A tryptophan sits among the aromatic side chains at this site on a fibronectin type-II domain-containing protein from Caprinae, the target of a 90-residue minibinder. All structures and outcomes here are computed from models of the interface, not measured.

Target sequence: MAPRLGLFLIWAGVPVFLQLHPVNGGLLLSGPPCAFPFTYRRKIYYKCTSVNSEREWCSLDEDYVGRWKICRKGDRPKCHFPFIYRDKRYFHCTTEGSAFGLAWCSLTEYFERDFAWQYCDQY

Starting binder: GSSSSLSREEAYKAISSAFDKLEKALAEYKKGESSEELKKAAEEVLKLAERIAENSDSKAAKIIKEVLKKAPSLSYEEMKRIVLEALRSQ

Predicted structure:
């Protein structure tokens, strides 16, 4: 079943307290984050996917149990630092191996194991 | 025509168009434009290739999955050639 239902209670996992100043860090009213990686129908996803959907979505749980949301700009997965590529350790995005000179990062510790990666934002 | 045949042809046309956009964005980037459009175009190609590969265990889908694994290390021409050839081949 494609996760096309609207958001019922996307804030259910979000703390209700708003903080206007940074004491011990503030919580944003942005809804629960994507649970990367997540498993859906026996496949693992390291980033938003459009499988069985018209829009990119992500699971809110590591094992998909019907809680999901439509991805927005802030729902990109985080780079995994450090990551291993060609037996070298990277603590930030790299252009090494990039066809267009665009910086990229692995989404897991070992790029050649999982082949999960993304282009980085400009900095 | 048959829905199966049109589906592969539609995939070929869609990803070919995405590659054309990527080629234009690369040319603009080389002229000194921001990398944002190049990144968007590259991600569009990769997302579309991923969707096409999720359809089946066909020979084409397996080839495209291998390209996705190597995407940060392949040249534009190599990526385009491999993906379009896979979709053209039966």

That tryptophan, target Trp117, meets binder Leu46, Ala71 and Pro72. Binder Leu22 and Tyr76 lie against target Phe100, while binder Lys39, Glu43 and Glu54 form salt bridges with target Asp121, Arg76 and Lys43, respectively. Each candidate makes changes to the template, meaning the best binder so far.

## Candidate 1: Two leucines

For the Leu22Met+Leu68Phe variant, the predicted binding affinity declines. In the template, Leu22 rests on target Phe100 and Leu68 grazes target Trp117. The candidate cannot be placed reliably on the target, so neither change can be singled out, and both are dropped.

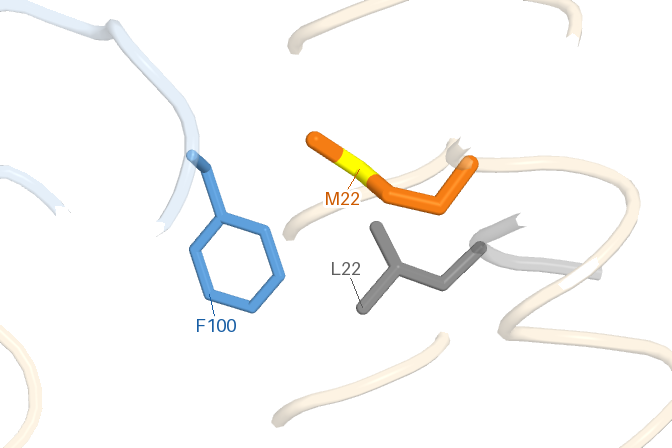
Leu22Met beside target Phe100, with the old side chain in gray, the new one in orange and the target in blue. Throughout, dashed lines are the polar contacts of just the one model drawn; a bond that most other predictions lack is treated as absent in the text.

## Candidate 2: A charge on helix 3

Lys65Arg is predicted to be indistinguishable from the template. Binder Lys65 has no lasting partner, and the arginine comes close to target Lys43. Like charges repel, but this pairing carries no evident cost. The template keeps its lysine.

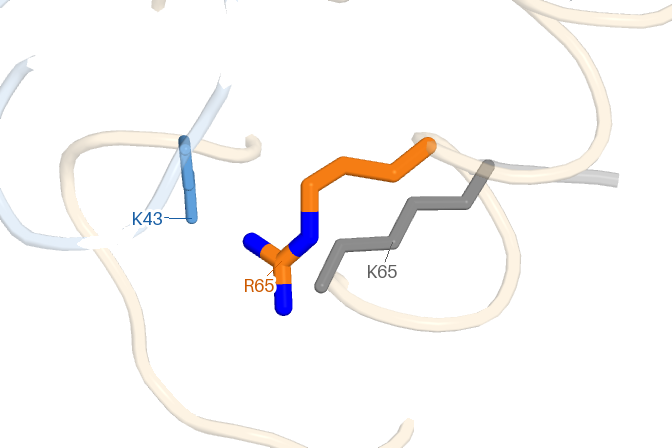
Lys65Arg near target Lys43.

## Candidate 3: Helix 3 and the following loop

For Lys69Arg+Ser75Ala, we'd expect weaker binding than the template's. Binder Lys69 lies against target Phe115, and binder Ser75 brushes target Ala99. With no trustworthy model of the new complex, the contacts offer no explanation. Neither change is kept.

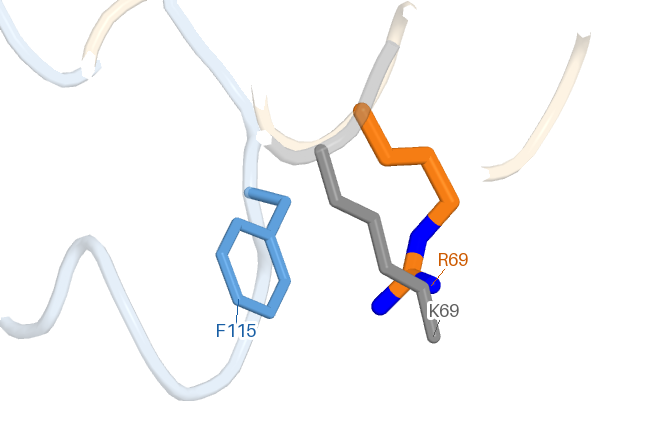
Lys69Arg next to target Phe115.

## Candidate 4: Two charges on helix 2

For Glu36His+Arg51Lys, the computed affinity holds steady. Binder position 36 finds no consistent partner with either side chain, and position 51 only skims target Ser50 before and after. Binder Lys65 moves near target Lys43. Little appears to be at stake, and the template stands.

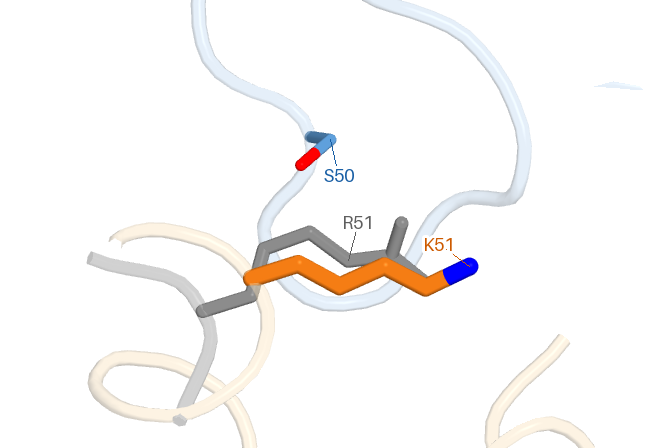
Arg51Lys beside target Ser50.

## Candidate 5: A charge reversal

Glu54Lys is modelled as probably looser than the template and is set aside. Binder Glu54, on helix 2, pairs with target Lys43 and leans on target Val51. A lysine would replace that attraction with repulsion, a plausible cause, though the candidate has no dependable pose to confirm it.

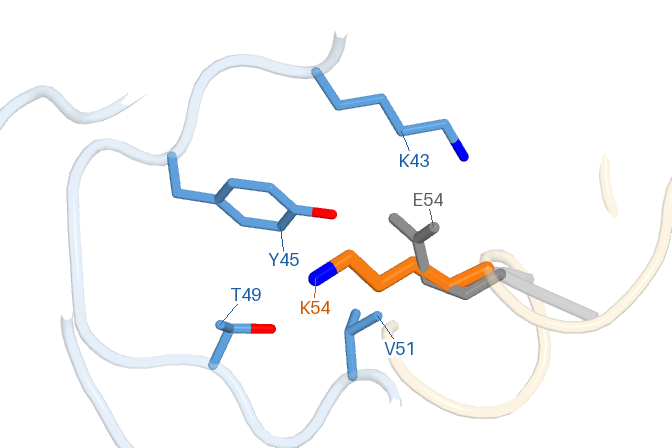
Glu54Lys laid onto the template's pose, with target Lys43, Tyr45, Thr49 and Val51.

## Candidate 6: Position 69 alone

For Lys69Arg, we'd expect binding on par with the template's, so the template stays. Arginine lies on target Phe115 as lysine does, although binder Pro72 loses its backbone hydrogen bond to target Ala99. Testing this change alone suggests that the decline in candidate 3 comes from Ser75Ala or from the combination.

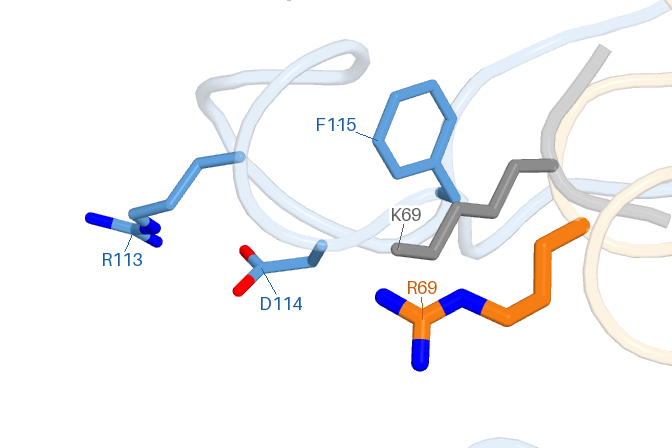
Lys69Arg with target Arg113, Asp114 and Phe115.

## Candidate 7: A longer side chain at 42

With Ala42Met, the predicted affinity stays level. The alanine on helix 2 touches target Tyr119, and methionine also reaches target Phe100. Binder Leu22 meanwhile loses that same ring, so one contact may simply replace another. The change is not adopted.

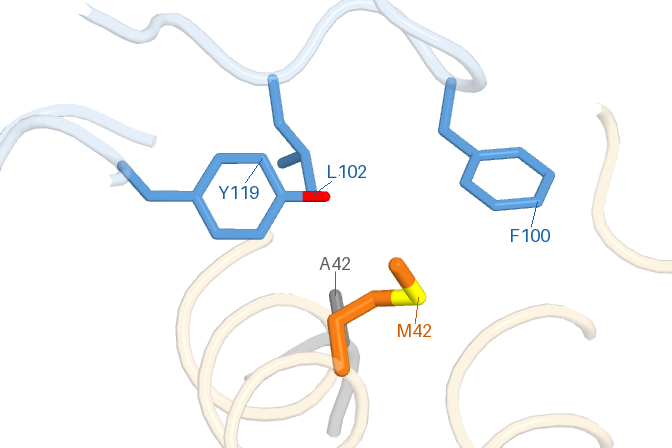
Ala42Met among target Phe100, Leu102 and Tyr119.

## Candidate 8: The start of helix 2

Glu36Arg+Lys39Ile is computed to bind about as tightly as the template, which remains in place. Binder position 36 still has no partner. Isoleucine gives up the salt bridge to target Asp121 but nestles against target Leu102, Asp121 and Gln122, so packing may compensate for the lost charge pair.

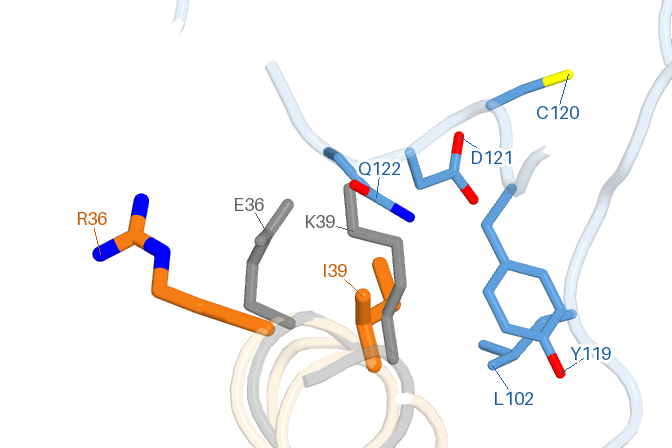
Glu36Arg+Lys39Ile with target Leu102, Tyr119, Cys120, Asp121 and Gln122.

## Candidate 9: A proline in the loop

For Ser73Pro, we'd expect binding to be weaker than the template's. Binder Ser73 shares a backbone hydrogen bond with target Gly97. Proline has no amide hydrogen and restricts the backbone, which could upset this arrangement, but no convincing pose emerges to check. Serine stays.

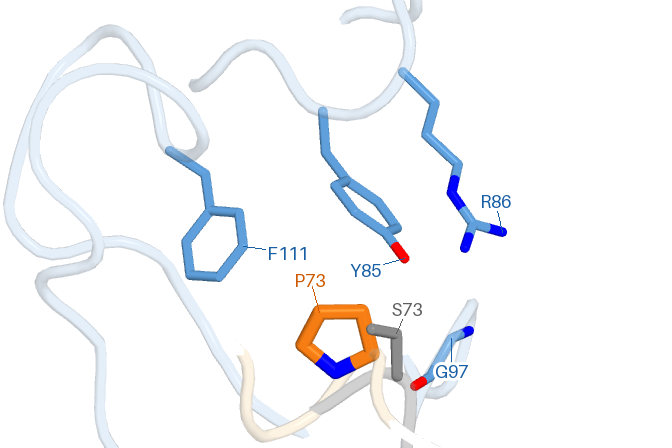
Ser73Pro with target Tyr85, Arg86, Gly97 and Phe111.

## Candidate 10: A glycine in helix 1

For Leu26Gly, the modelled affinity is about unchanged. Either residue makes only glancing contact with target Phe100, which may be why removing the side chain matters little here. The template retains leucine.

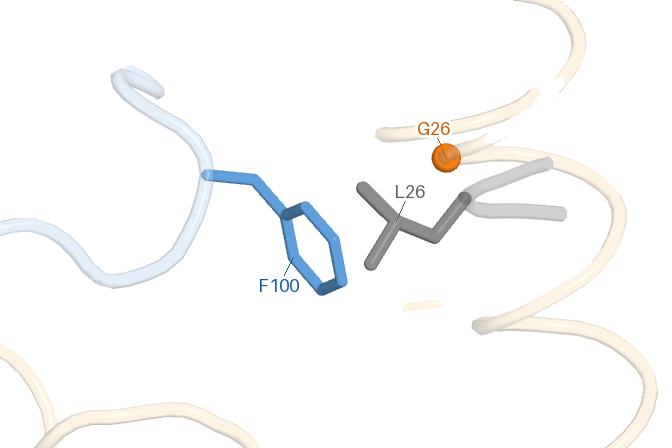
Leu26Gly near target Phe100.

## Candidate 11: Positions 55 and 71

Asn55His+Ala71Gly is predicted to bind far more tightly, and becomes the new template. Binder Asn55, on helix 2, has no steady partner, whereas histidine brushes target Ser50, Val51 and Asn52. In the loop, alanine's packing against target Trp117 gives way to glycine's light contact with target Phe111 and Trp117.

Elsewhere, binder Arg51 gains a hydrogen bond to the backbone of target Ser53, and binder Leu22 leaves target Phe100. Histidine may help seat its helix, and glycine may let the loop settle against the rings, but the changes arrive together and neither can claim the gain alone.

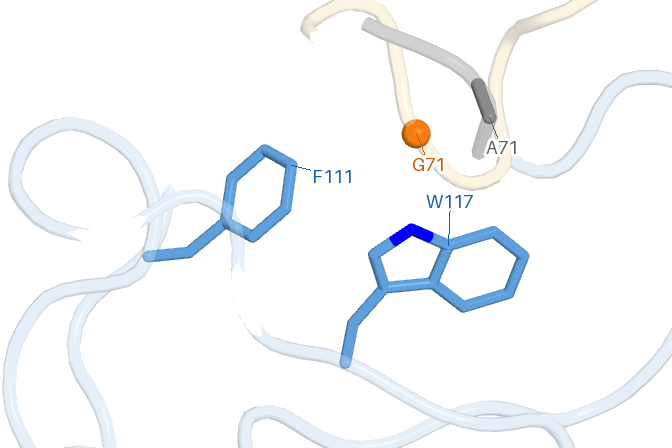
Ala71Gly facing target Phe111 and Trp117.

## Candidate 12: Valine at 71

For Gly71Val, we'd expect much weaker binding than the template's. Valine presses on target Trp117 and the binder shifts. Some contacts form, including binder Leu22 and Ala42 with target Phe100. However, binder Leu26 leaves that ring, binder Lys39 loses its hydrogen bond to the backbone of target Cys120, and binder Glu43 comes off target Tyr119. The branched side chain seems to lever the binder out of position, and glycine stays.

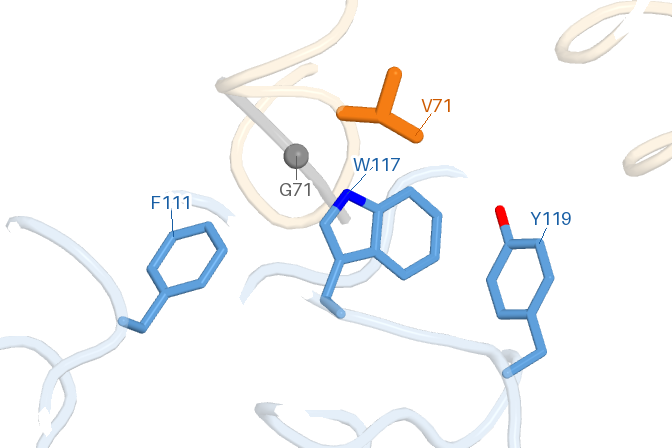
Gly71Val with target Phe111, Trp117 and Tyr119.

## Candidate 13: Positions 3 and 72

For Ser3Arg+Pro72Tyr, the predicted affinity falls sharply, and both changes are dropped. Binder position 3 merely trades a faint contact with target Glu54 for one with target Asn52. Tyrosine keeps proline's contacts with target Trp104, Phe111 and Trp117 and adds target Gly97, but the backbone hydrogen bond to target Ala99 disappears. That makes Pro72Tyr the likelier cause, though it is not tested alone.

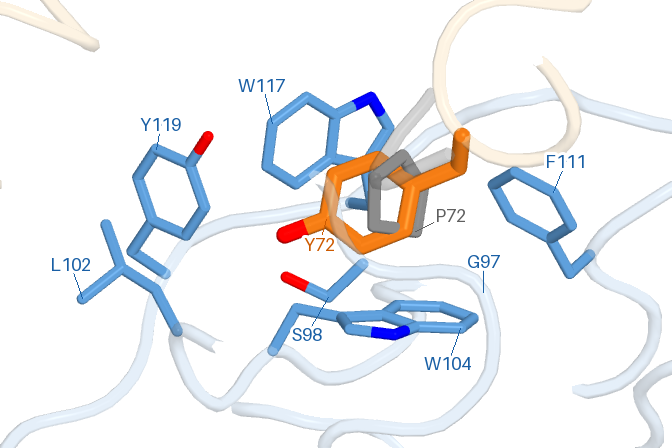
Pro72Tyr amid target residues including Gly97, Trp104, Phe111 and Trp117.

## Candidate 14: Positions 47 and 71

Lys47Asn+Gly71Leu is modelled as far looser than the template and is discarded. Binder Lys47 lies along target Glu56 in a salt bridge that neutral asparagine cannot make, and leucine adds bulk beside target Phe111 and Trp117. Either could hurt, and the candidate's placement is too uncertain to tell.

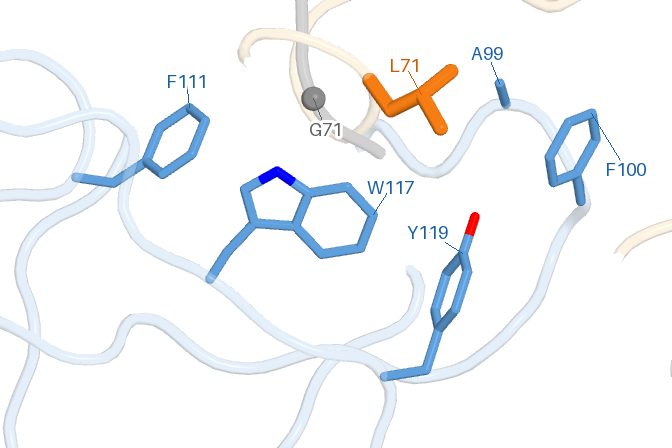
Gly71Leu with target Ala99, Phe100, Phe111, Trp117 and Tyr119.

## Candidate 15: A shorter side chain at 79

For Met79Ala, we'd expect binding to be far weaker than the template's. The methionine reaches from helix 4 to target Phe100. Alanine is probably too short to supply that nonpolar contact, although no reliable pose is available to show it. Methionine is retained.

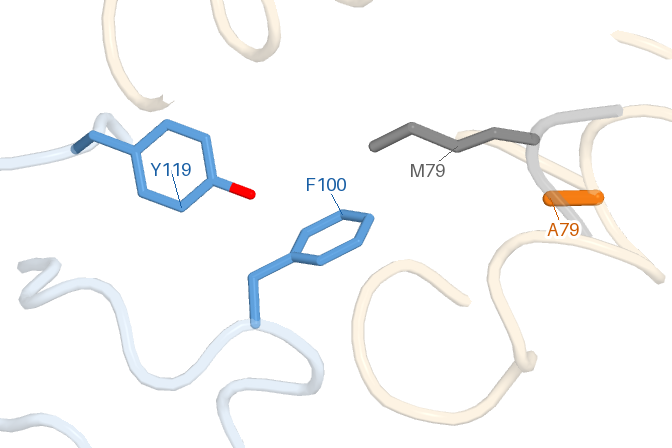
Met79Ala laid onto the template's pose beside target Phe100.

## Candidate 16: Either side of Pro72

For Gly71Ser+Ser73Ile, the computed affinity drops steeply. In the template, Gly71 skims target Phe111 and Trp117, and Ser73 skims target Gly97 and Ala99. Both replacements are larger and may crowd the loop, but the candidate finds no clear placement. Neither is carried forward.

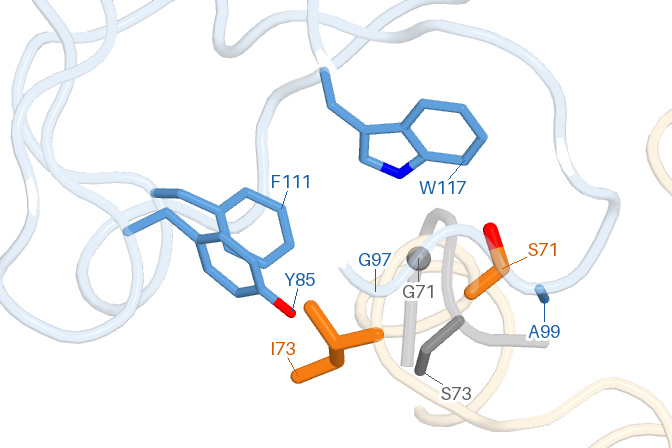
Gly71Ser+Ser73Ile with target Tyr85, Gly97, Ala99, Phe111 and Trp117.

## Candidate 17: Lysine on helix 4

Tyr76Lys is predicted to bind more tightly than the template, and takes its place. Like tyrosine, lysine rests on target Phe100, and binder Leu22 and Ala42 now meet that ring too. Lysine's flexible hydrocarbon stem can lie along an aromatic face, and its slimmer shape may let these neighbours close in.

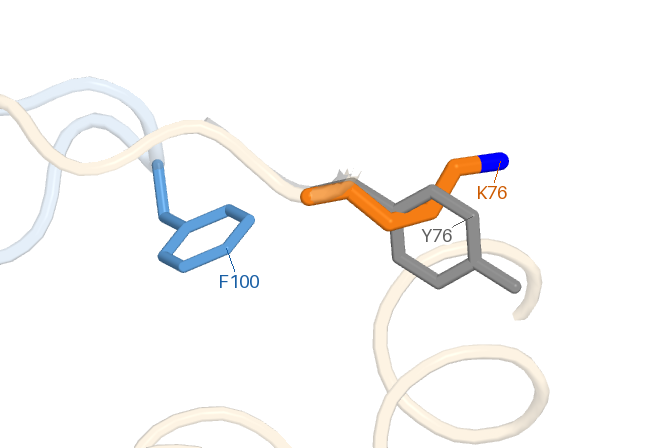
Tyr76Lys against target Phe100.

## Candidate 18: Positions 55 and 75

For His55Ser+Ser75Val, we'd expect weaker binding, so the template stands. Binder position 55 loses its light contact with target Ser50, Val51 and Asn52, as does position 75 with target Ala99 and Phe100. Binder Pro72 gains target Ser98, but binder Lys39 and Met79 part from target Leu102 and Phe100, respectively. The hydrogen bond from binder Arg51 to target Ser53 also goes, hinting that His55 supports it, although neither change is isolated.

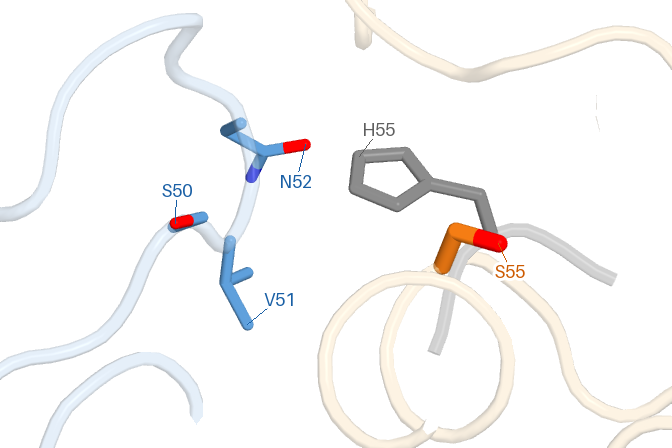
His55Ser near target Ser50, Val51 and Asn52.

## Candidate 19: Lysine at 71

For Gly71Lys, the predicted affinity declines greatly, and the change is rejected. No credible pose forms. As with valine, the space beside target Phe111 and Trp117 seems too tight for the side chain, and burying a charge could add to the cost.

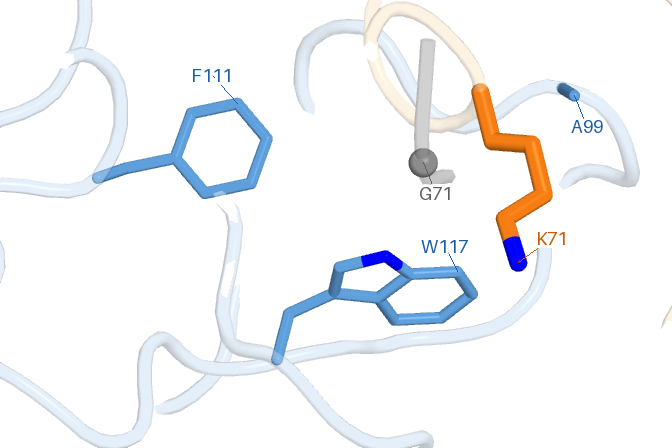
Gly71Lys with target Ala99, Phe111 and Trp117.

## The resulting design

The best design overall is candidate 17, which carries Asn55His+Ala71Gly+Tyr76Lys. It is predicted to bind far better than the starting binder, and its interface is modelled with confidence.

Final binder: GSSSSLSREEAYKAISSAFDKLEKALAEYKKGESSEELKKAAEEVLKLAERIAEHSDSKAAKIIKEVLKKGPSLSKEEMKRIVLEALRSQ

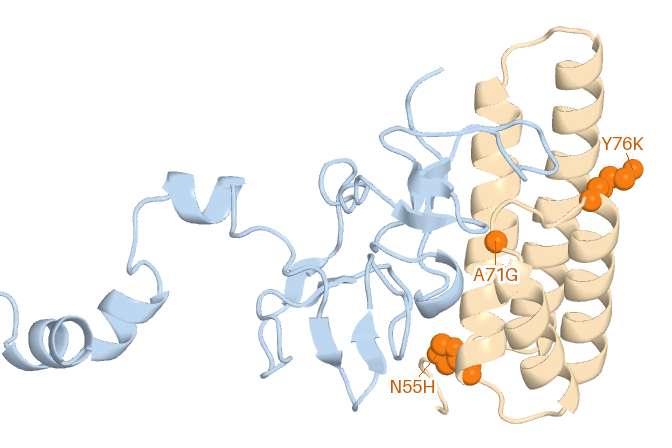
The whole final complex, with the target in pale blue, the binder in pale orange and side chains that differ from the start as orange spheres.

## What this target wants

The predictions favor a compact binder loop against target Trp104, Phe111 and Trp117. Binder Pro72 meets these rings while its backbone bonds to target Ala99, with glycine preferred at 71 and serine at 73. Around target Phe100, they favor the aliphatic surfaces of binder Leu22, Leu26, Leu38, Ala42, Lys76 and Met79. Single changes support lysine over tyrosine at 76 and methionine over alanine at 79, while positions 26 and 42 appear tolerant in the starting binder.

Along helix 2, binder Leu46 covers target Trp117, and binder Lys39, Glu43 and Glu50 complement the charges of target Asp121, Arg76 and Lys47. Binder Arg51, Glu54 and His55 face the target loop around Val51. At binder position 69, either lysine or arginine suits target Phe115.

The predictions argue against bulk at binder position 71, proline at 73, lysine at 54 and shortening Met79. With less certainty, because the evidence comes from paired changes, they also favor keeping binder Lys47, His55, Pro72 and Ser75.